Side-chain substitutions in a minibinder against a probable 2-phosphosulfolactate phosphatase

An aspartate stood out on the target surface, a negative charge at the edge of a patch rich in phenylalanine, leucine and tyrosine. The target was the probable 2-phosphosulfolactate phosphatase of Caldanaerobacter subterraneus subsp. tengcongensis, or possibly one domain of it, and its partner was a 63-residue minibinder. All structures and effects on binding described here came from computation rather than experiment.

Target sequence: MFLQTYETYNSINDRDLKEKNVVVIDTLRATSVITTALFNGAKEVIPVSEVEEAIELSKNFDRDTFLLAGERNSQKIEGFDLSNSPLEYVPEKVKGKTIIFTTTNGTRALKKVASAEEVILGCLLNVSAVARYISKSNKDTVIVCAGTEGKFSFDDILTAGAIYEKLKSLTDFESDDLSKASYFLYKPYENNLYDIMKYGYHLRRLEELGYTEDIKFCLTVDKFDIVPKLKNGIVRTSQDF

Starting binder: MSEEEGPLADRPREHRLRIARQLYRVFRNDRELFRKFMRKLFGSDEEELDELERELEEYFRRQ

Predicted starting complex, target first:
Amino acid sequence: MFLQTYETYNSINDRDLKEKNVVVIDTLRATSVITTALFNGAKEVIPVSEVEEAIELSKNFDRDTFLLAGERNSQKIEGFDLSNSPLEYVPEKVKGKTIIFTTTNGTRALKKVASAEEVILGCLLNVSAVARYISKSNKDTVIVCAGTEGKFSFDDILTAGAIYEKLKSLTDFESDDLSKASYFLYKPYENNLYDIMKYGYHLRRLEELGYTEDIKFCLTVDKFDIVPKLKNGIVRTSQDF
Amino acid sequence: MSEEEGPLADRPREHRLRIARQLYRVFRNDRELFRKFMRKLFGSDEEELDELERELEEYFRRQ
């Protein structure tokens, strides 16, 4: 198996993803939110690129069956039910609901890779579950970091390093240089990720905006034992496919 | 690393610069930590790191 990491989704084309496991990462916060929602009983998450797209799609659902969710400029979209805070996705809110979800980076990354055969979502909350999922496949794996504003995001790269660490204990594999770099950045801090993540631009911006509790939650390793999977534009647990 | 060579020590300079640019963007306010990770990844000596830092500062000044 070969493990490759892309620091953003912008330069990826369909040929890069052919016959691969694709792991999408947006640790702060989109893939952490989606994983939390599904663990807490959401029926499904439908990622969309634009706010207007979310509103238009919602017209196809009875009001009591869906939630509008997401962020622009790190804040809840006016008129939406939920923000991009994983702490809001409690069981009594999300159980049985279709969550129509739009964010600046994470949902666009998911849409960019949606044509790939196997697309799963990773974050620190499910890192061992993700590693086990890909270790049981005979396919090469591509980690796709959402990035921040089209650029490298340190929180995502360190999450790729965490996946690398877990995968290393499960199987032999070869890897590209960014995957190796992510592991060597991660390994010294595996027991206190905040000590290195705090240098990341995106984490610091979220702290300045008052999202310290979200950061603590998203930096929790292995809180959930599920693997969200994207198929036909819909994210569900891999078990529901 | 001191007990083993950095995993990317043998890579061409252009490739090392690509990774270094990403790390420098994160660690530009902690020069000592940036240099520590460059040594771990590439096995660079202090002369190479001095040259690299000059090049990175020039690159980001133009951005």

That aspartate, Asp177, faced the binder's opening loop and the beginning of its first helix. The helix continued past the target's Glu7, Phe152 and Phe154 toward Tyr199, while the binder's second helix lay against target residues including Phe184, Leu185 and Ile196. In each round, one substitution was made in the binder and compared with the current lead, the best design up to that point.

Round 1 made the substitution His15→Arg in the first helix, where histidine formed a hydrogen bond with the target's Asp177. The variant was predicted to bind far better and became the current lead. Arg15 formed a salt bridge with the same aspartate. Histidine is mostly uncharged near neutral pH, whereas arginine stays positive, so the gain probably came from giving the carboxylate a fully charged partner.

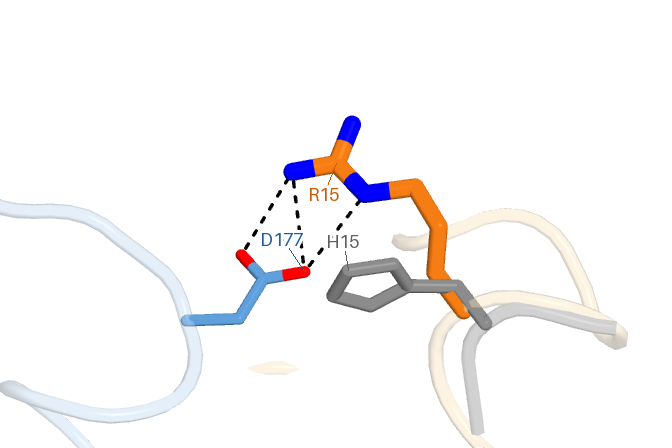
His15→Arg beside Asp177, with the old side chain in gray, the new one in orange and the target residue in blue. Dashes in these pictures mark polar contacts in a single prediction; only those that persist from model to model count as bonds in the text.

Round 2 tested Ile19→Met, one helical turn along, where isoleucine rested against the target's Leu178. Predicted binding was weaker, and isoleucine stayed. Methionine kept that contact and also reached the target's Asp177 and Ala181, while the binder's Leu8 lost touch with Lys180. The wider reach may not have repaid the cost of ordering a more flexible side chain.

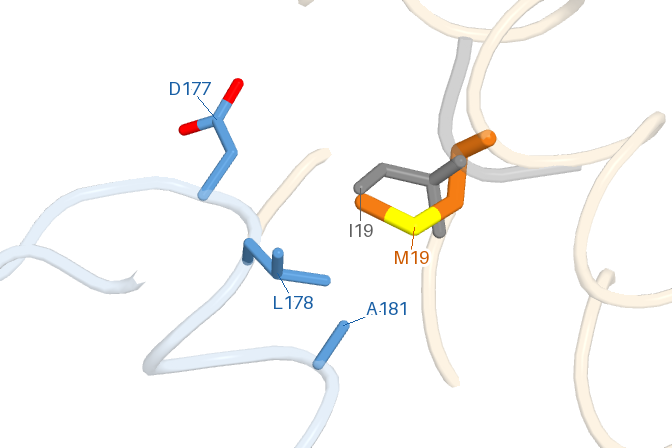
Ile19→Met with the target's Asp177, Leu178 and Ala181.

In round 3, Gln22→Met replaced a first-helix glutamine that lay against the target's Phe152. The predicted effect was positive, and Met22 joined Arg15 in the current lead. Methionine touched the target's Glu7, Ile157 and Leu178 as well as Phe152. A closer fit between Glu7 and Phe152, achieved without disturbing the salt bridge from the binder's Arg18 to Glu7, may explain the gain.

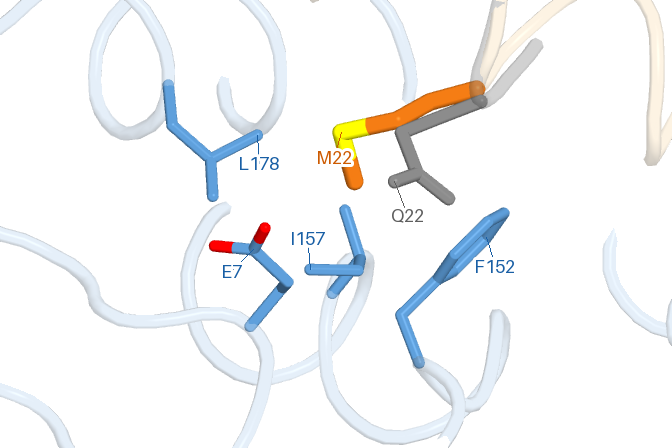
Gln22→Met among the target's Glu7, Phe152, Ile157 and Leu178.

Round 4 exchanged that methionine, with its contacts to Glu7, Phe152, Ile157 and Leu178, through Met22→Lys. Predicted binding was about the same, so methionine was retained. Lysine gave up Ile157 and Leu178 but still touched Phe152, and it formed a salt bridge with the target's Glu7 as the binder's Arg18 lost its own. One charged partner appeared to have stood in for another.

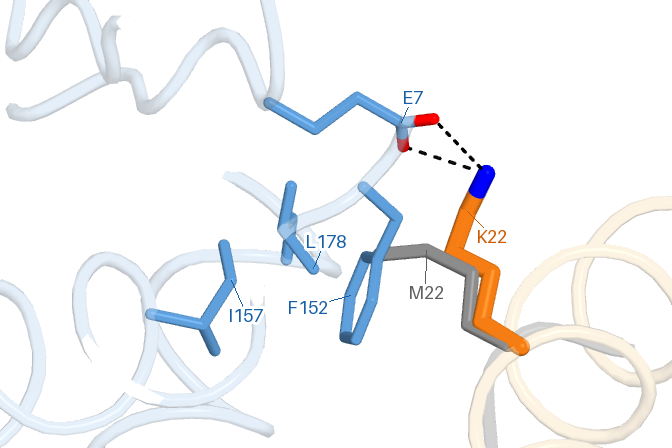
Met22→Lys with the target's Glu7, Phe152, Ile157 and Leu178.

Round 5 introduced Val26→Tyr late in the first helix, where valine sat among the target's Phe152, Phe154 and Tyr199. The substitution was predicted to destabilize the complex greatly and was dropped. Tyrosine formed a hydrogen bond to the backbone of Phe152 and reached the target's Gly200 and Tyr201, but no longer touched Tyr199. The binder's Arg18 also lost its salt bridge. The large ring probably could not occupy a space suited to valine without unsettling the surrounding interface.

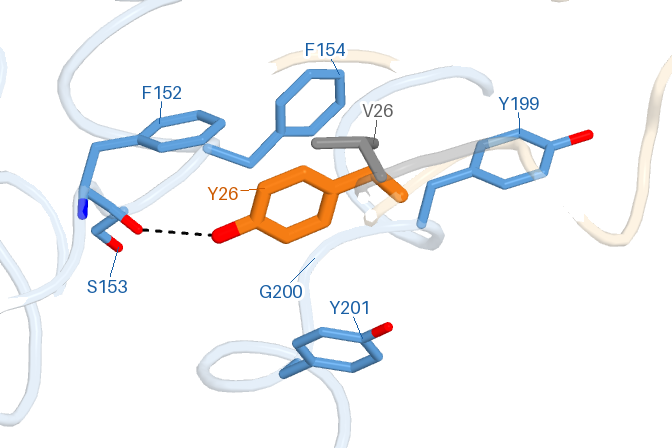
Val26→Tyr with the target's Phe152, Ser153, Phe154, Tyr199, Gly200 and Tyr201.

In round 6, Phe27→Val changed the next binder residue, whose ring met the target's Phe154, Ile196 and Tyr199. This variant was predicted to bind far worse, and phenylalanine was kept. Valine still touched Phe154 and Tyr199 but fell short of Ile196, and the binder's Ile19 and Met22 both parted from the target's Leu178. Although hydrophobic, valine was probably too small to fill this part of the site.

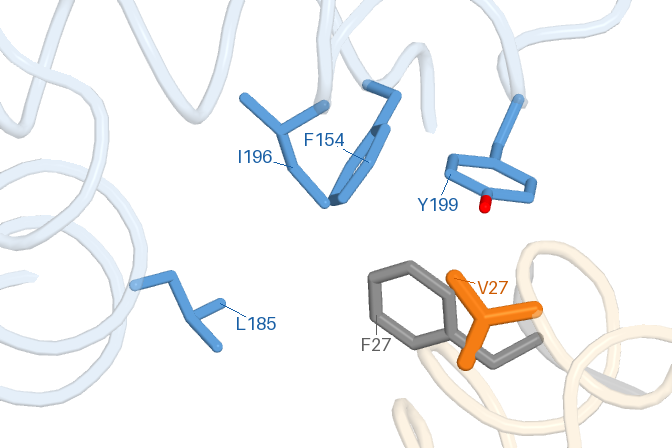
Phe27→Val with the target's Phe154, Leu185, Ile196 and Tyr199.

Round 7 moved to the second helix with Leu41→Phe, at a leucine in contact with the target's Ala181 and Phe184. The predicted effect was neutral, leaving the current lead unchanged. Phenylalanine preserved both contacts and added the target's Leu185. The position seemed to have room for either hydrophobic side chain, with no evident reward for extra bulk.

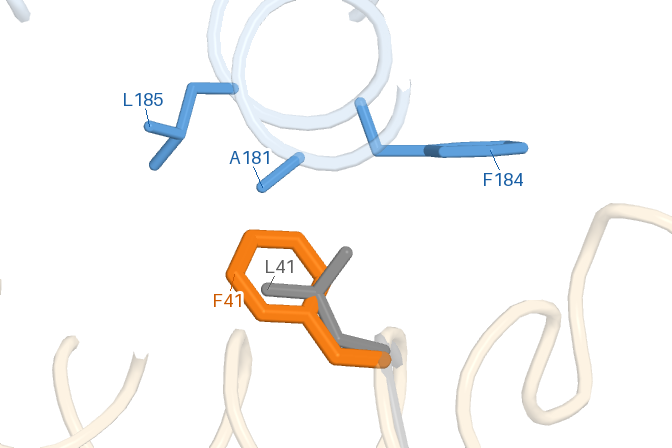
Leu41→Phe beside the target's Ala181, Phe184 and Leu185.

Round 8 tested Arg18→Tyr in the first helix, where arginine formed the salt bridge with the target's Glu7. The change was expected to reduce affinity and was not carried forward. Tyrosine made a hydrogen bond to Glu7, and the binder's Met22 lost contact with that glutamate. A neutral hydroxyl was probably a poorer partner for the carboxylate than a positive charge, echoing the comparison at position 15.

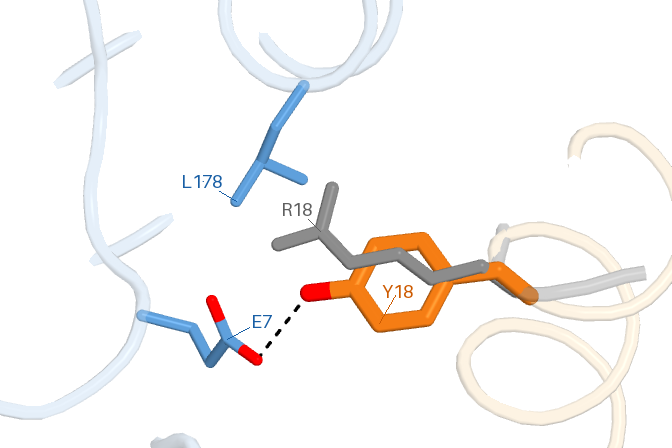
Arg18→Tyr with the target's Glu7 and Leu178.

In round 9, Arg25→Pro replaced a first-helix arginine that touched the target's Lys151 and Phe152, its charge close to that of the lysine. Predicted binding was slightly stronger, and Pro25 entered the current lead. Proline made no consistent contact with the target, although the binder's Ile19 now reached Asp177 and its Phe27 reached Leu185. Relief of repulsion between positive charges may account for the small gain. Proline usually strains a helix, which could have limited the benefit.

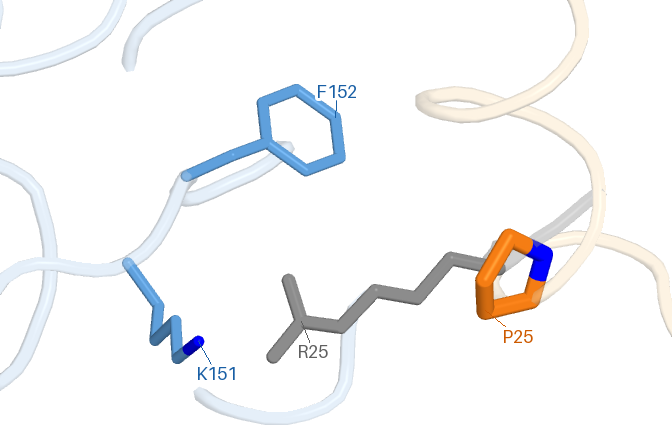
Arg25→Pro near the target's Lys151 and Phe152.

Round 10 made the substitution Met22→His; in the current lead, this methionine touched the target's Glu7, Phe152 and Leu178. The variant was predicted to bind about equally well, and methionine remained. Histidine lay against Glu7 and Phe152 without reaching Leu178, and the binder's Arg18 kept its salt bridge. As with lysine, the result suggested that contact with Leu178 was dispensable at this position.

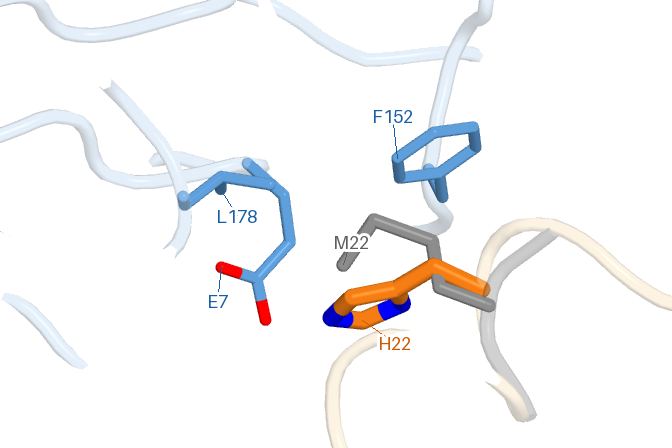
Met22→His with the target's Glu7, Phe152 and Leu178.

Round 11 introduced Asp30→Phe in the loop between the binder's helices, where aspartate lay against the target's Tyr199 and formed a hydrogen bond with it. The predicted effect was strongly negative, so aspartate stayed. The variant could not be placed reliably on the target, leaving no trustworthy contacts to explain the result. Loss of the hydrogen bond or a change in the shape of the loop might have been responsible.

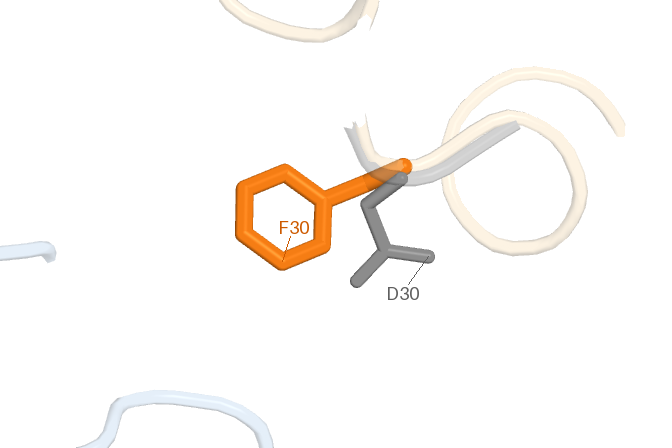
Asp30→Phe, with the previous binder superimposed on the new pose and no target residues drawn.

In round 12, Met22→Phe again varied the methionine lying against the target's Glu7, Phe152 and Leu178. The variant was predicted to bind worse and was set aside. Phenylalanine touched the same residues, but the binder's Arg18 lost its salt bridge to Glu7 and its Phe27 lost contact with Leu185. The bulky ring may have disrupted the charge pair while, unlike lysine, offering no replacement.

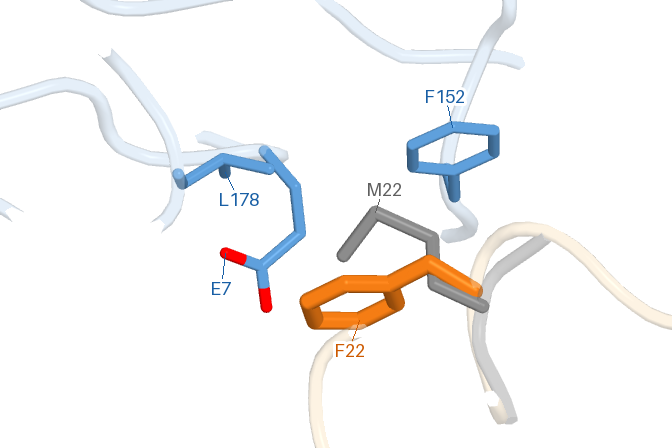
Met22→Phe with the target's Glu7, Phe152 and Leu178.

Round 13 tested Leu8→Trp in the opening loop, where leucine rested on the target's Asp177 and Lys180. The substitution was expected to reduce affinity sharply, and leucine was retained. Tryptophan kept Lys180 but left Asp177 for the target's Ala181 and Phe184, while the binder's Pro7 lost its contact with Phe184. The large indole probably displaced its neighbor and altered how the loop sat on the target.

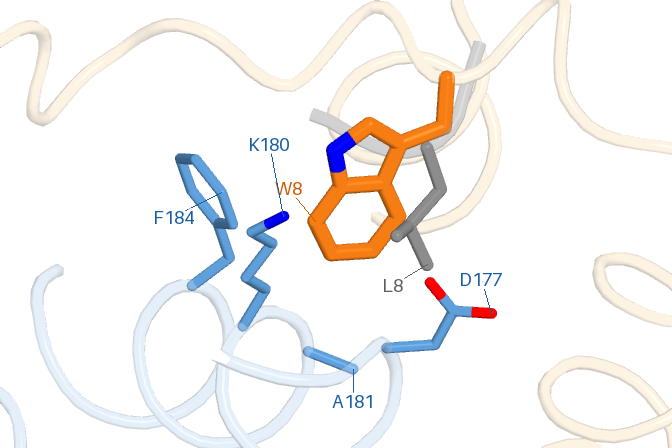
Leu8→Trp with the target's Asp177, Lys180, Ala181 and Phe184.

Round 14 made the substitution Arg11→Lys in the same loop, where arginine formed a salt bridge with the target's Asp177 while lying near the positive Lys180. Expected affinity was essentially unchanged, and arginine stayed. Lysine lost the bridge and remained near Lys180, but the binder's Glu3 gained a salt bridge to the target's Lys168 and a hydrogen bond to its Tyr183. These may have compensated, or Arg15 may have been a sufficient partner for Asp177.

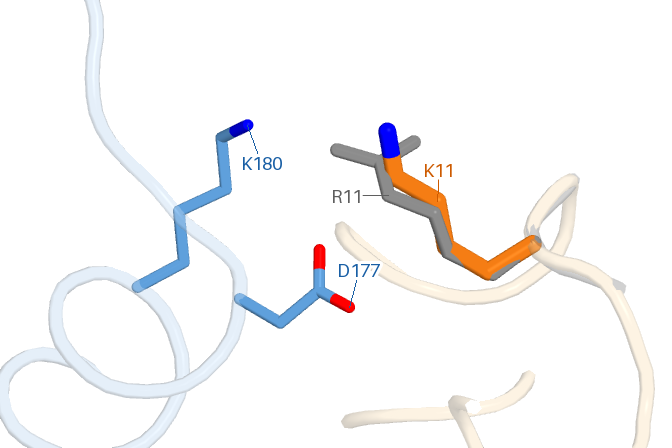
Arg11→Lys beside the target's Asp177 and Lys180.

In round 15, Phe27→Gln replaced the first-helix ring that by then contacted the target's Phe154, Leu185, Ile196 and Tyr199. Predicted binding was far weaker, and the current lead stood. Glutamine had no persistent contact with the target, and the binder shifted, separating its Pro7 from Phe184 and its Leu8 from Lys180. Together with the valine variant, this suggested that position 27 needed both bulk and hydrophobic character.

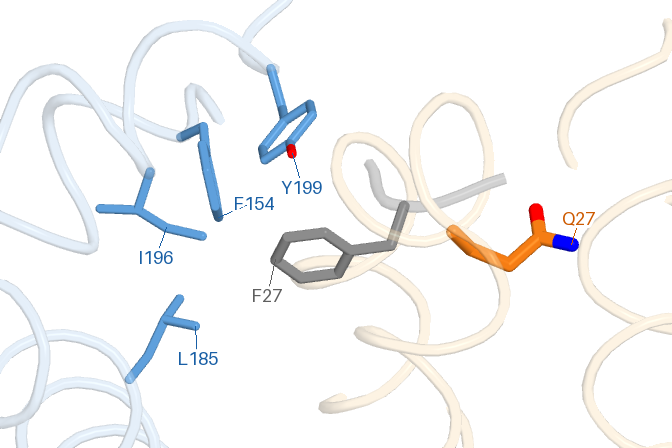
Phe27→Gln with the target's Phe154, Leu185, Ile196 and Tyr199.

Round 16 introduced Phe37→His in the second helix, where phenylalanine touched the target's Leu185 and Ile196. The change was predicted neither to stabilize nor to destabilize the complex appreciably, and it was not adopted. Histidine kept Leu185 and traded Ile196 for the target's Tyr189. A smaller, more polar ring was apparently acceptable here, perhaps because it found an alternative neighbor.

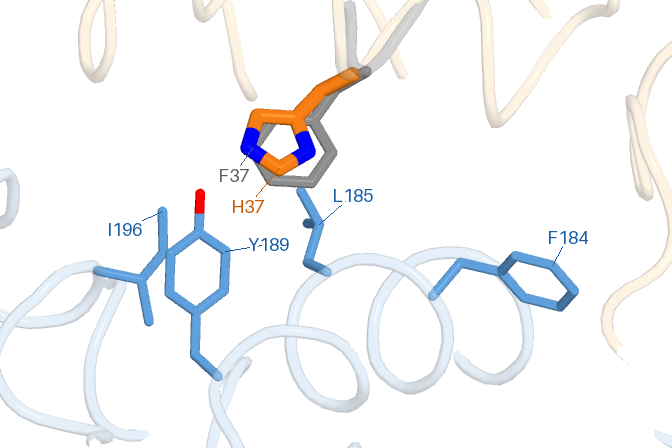
Phe37→His with the target's Phe184, Leu185, Tyr189 and Ile196.

The best design of the series carried His15→Arg, Gln22→Met and Arg25→Pro. It was predicted to bind far better than the starting binder, and its interface was modelled with confidence.

Final binder: MSEEEGPLADRPRERRLRIARMLYPVFRNDRELFRKFMRKLFGSDEEELDELERELEEYFRRQ

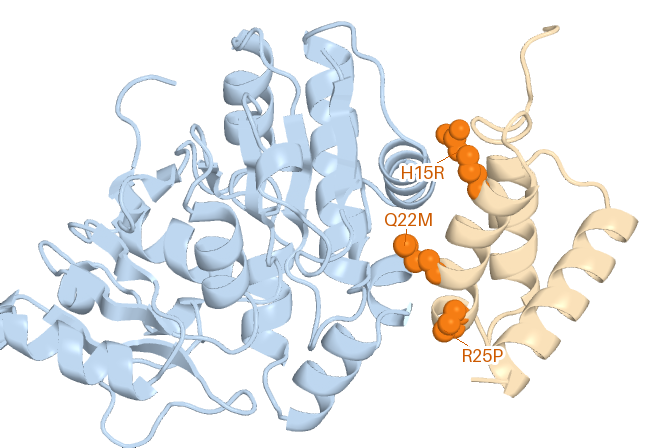
The whole final complex, with the target in pale blue, the binder in pale orange and the side chains that differ from the start as orange spheres.

Taken together, the predictions favored positive charges opposite the target's acidic residues: arginine at binder position 15 for Asp177, and at position 18 for Glu7. On the hydrophobic patch, they favored a large nonpolar ring at position 27, against Phe154, Leu185, Ile196 and Tyr199, with a compact valine beside it at 26. Aspartate at 30, hydrogen-bonded to Tyr199, was also preferred, as were leucine at 8 and isoleucine at 19, although each was compared with only one alternative.

Other binder positions allowed more choice. Methionine, lysine and histidine served similarly at 22, between the target's Glu7 and Phe152, and lysine at 11, histidine at 37 and phenylalanine at 41 were tolerated. The predictions weighed most heavily against large aromatic side chains at 8, 26 and 30 and a small or polar one at 27. They also disfavored glutamine or phenylalanine at 22 and, slightly, an arginine at 25 beside the target's Lys151.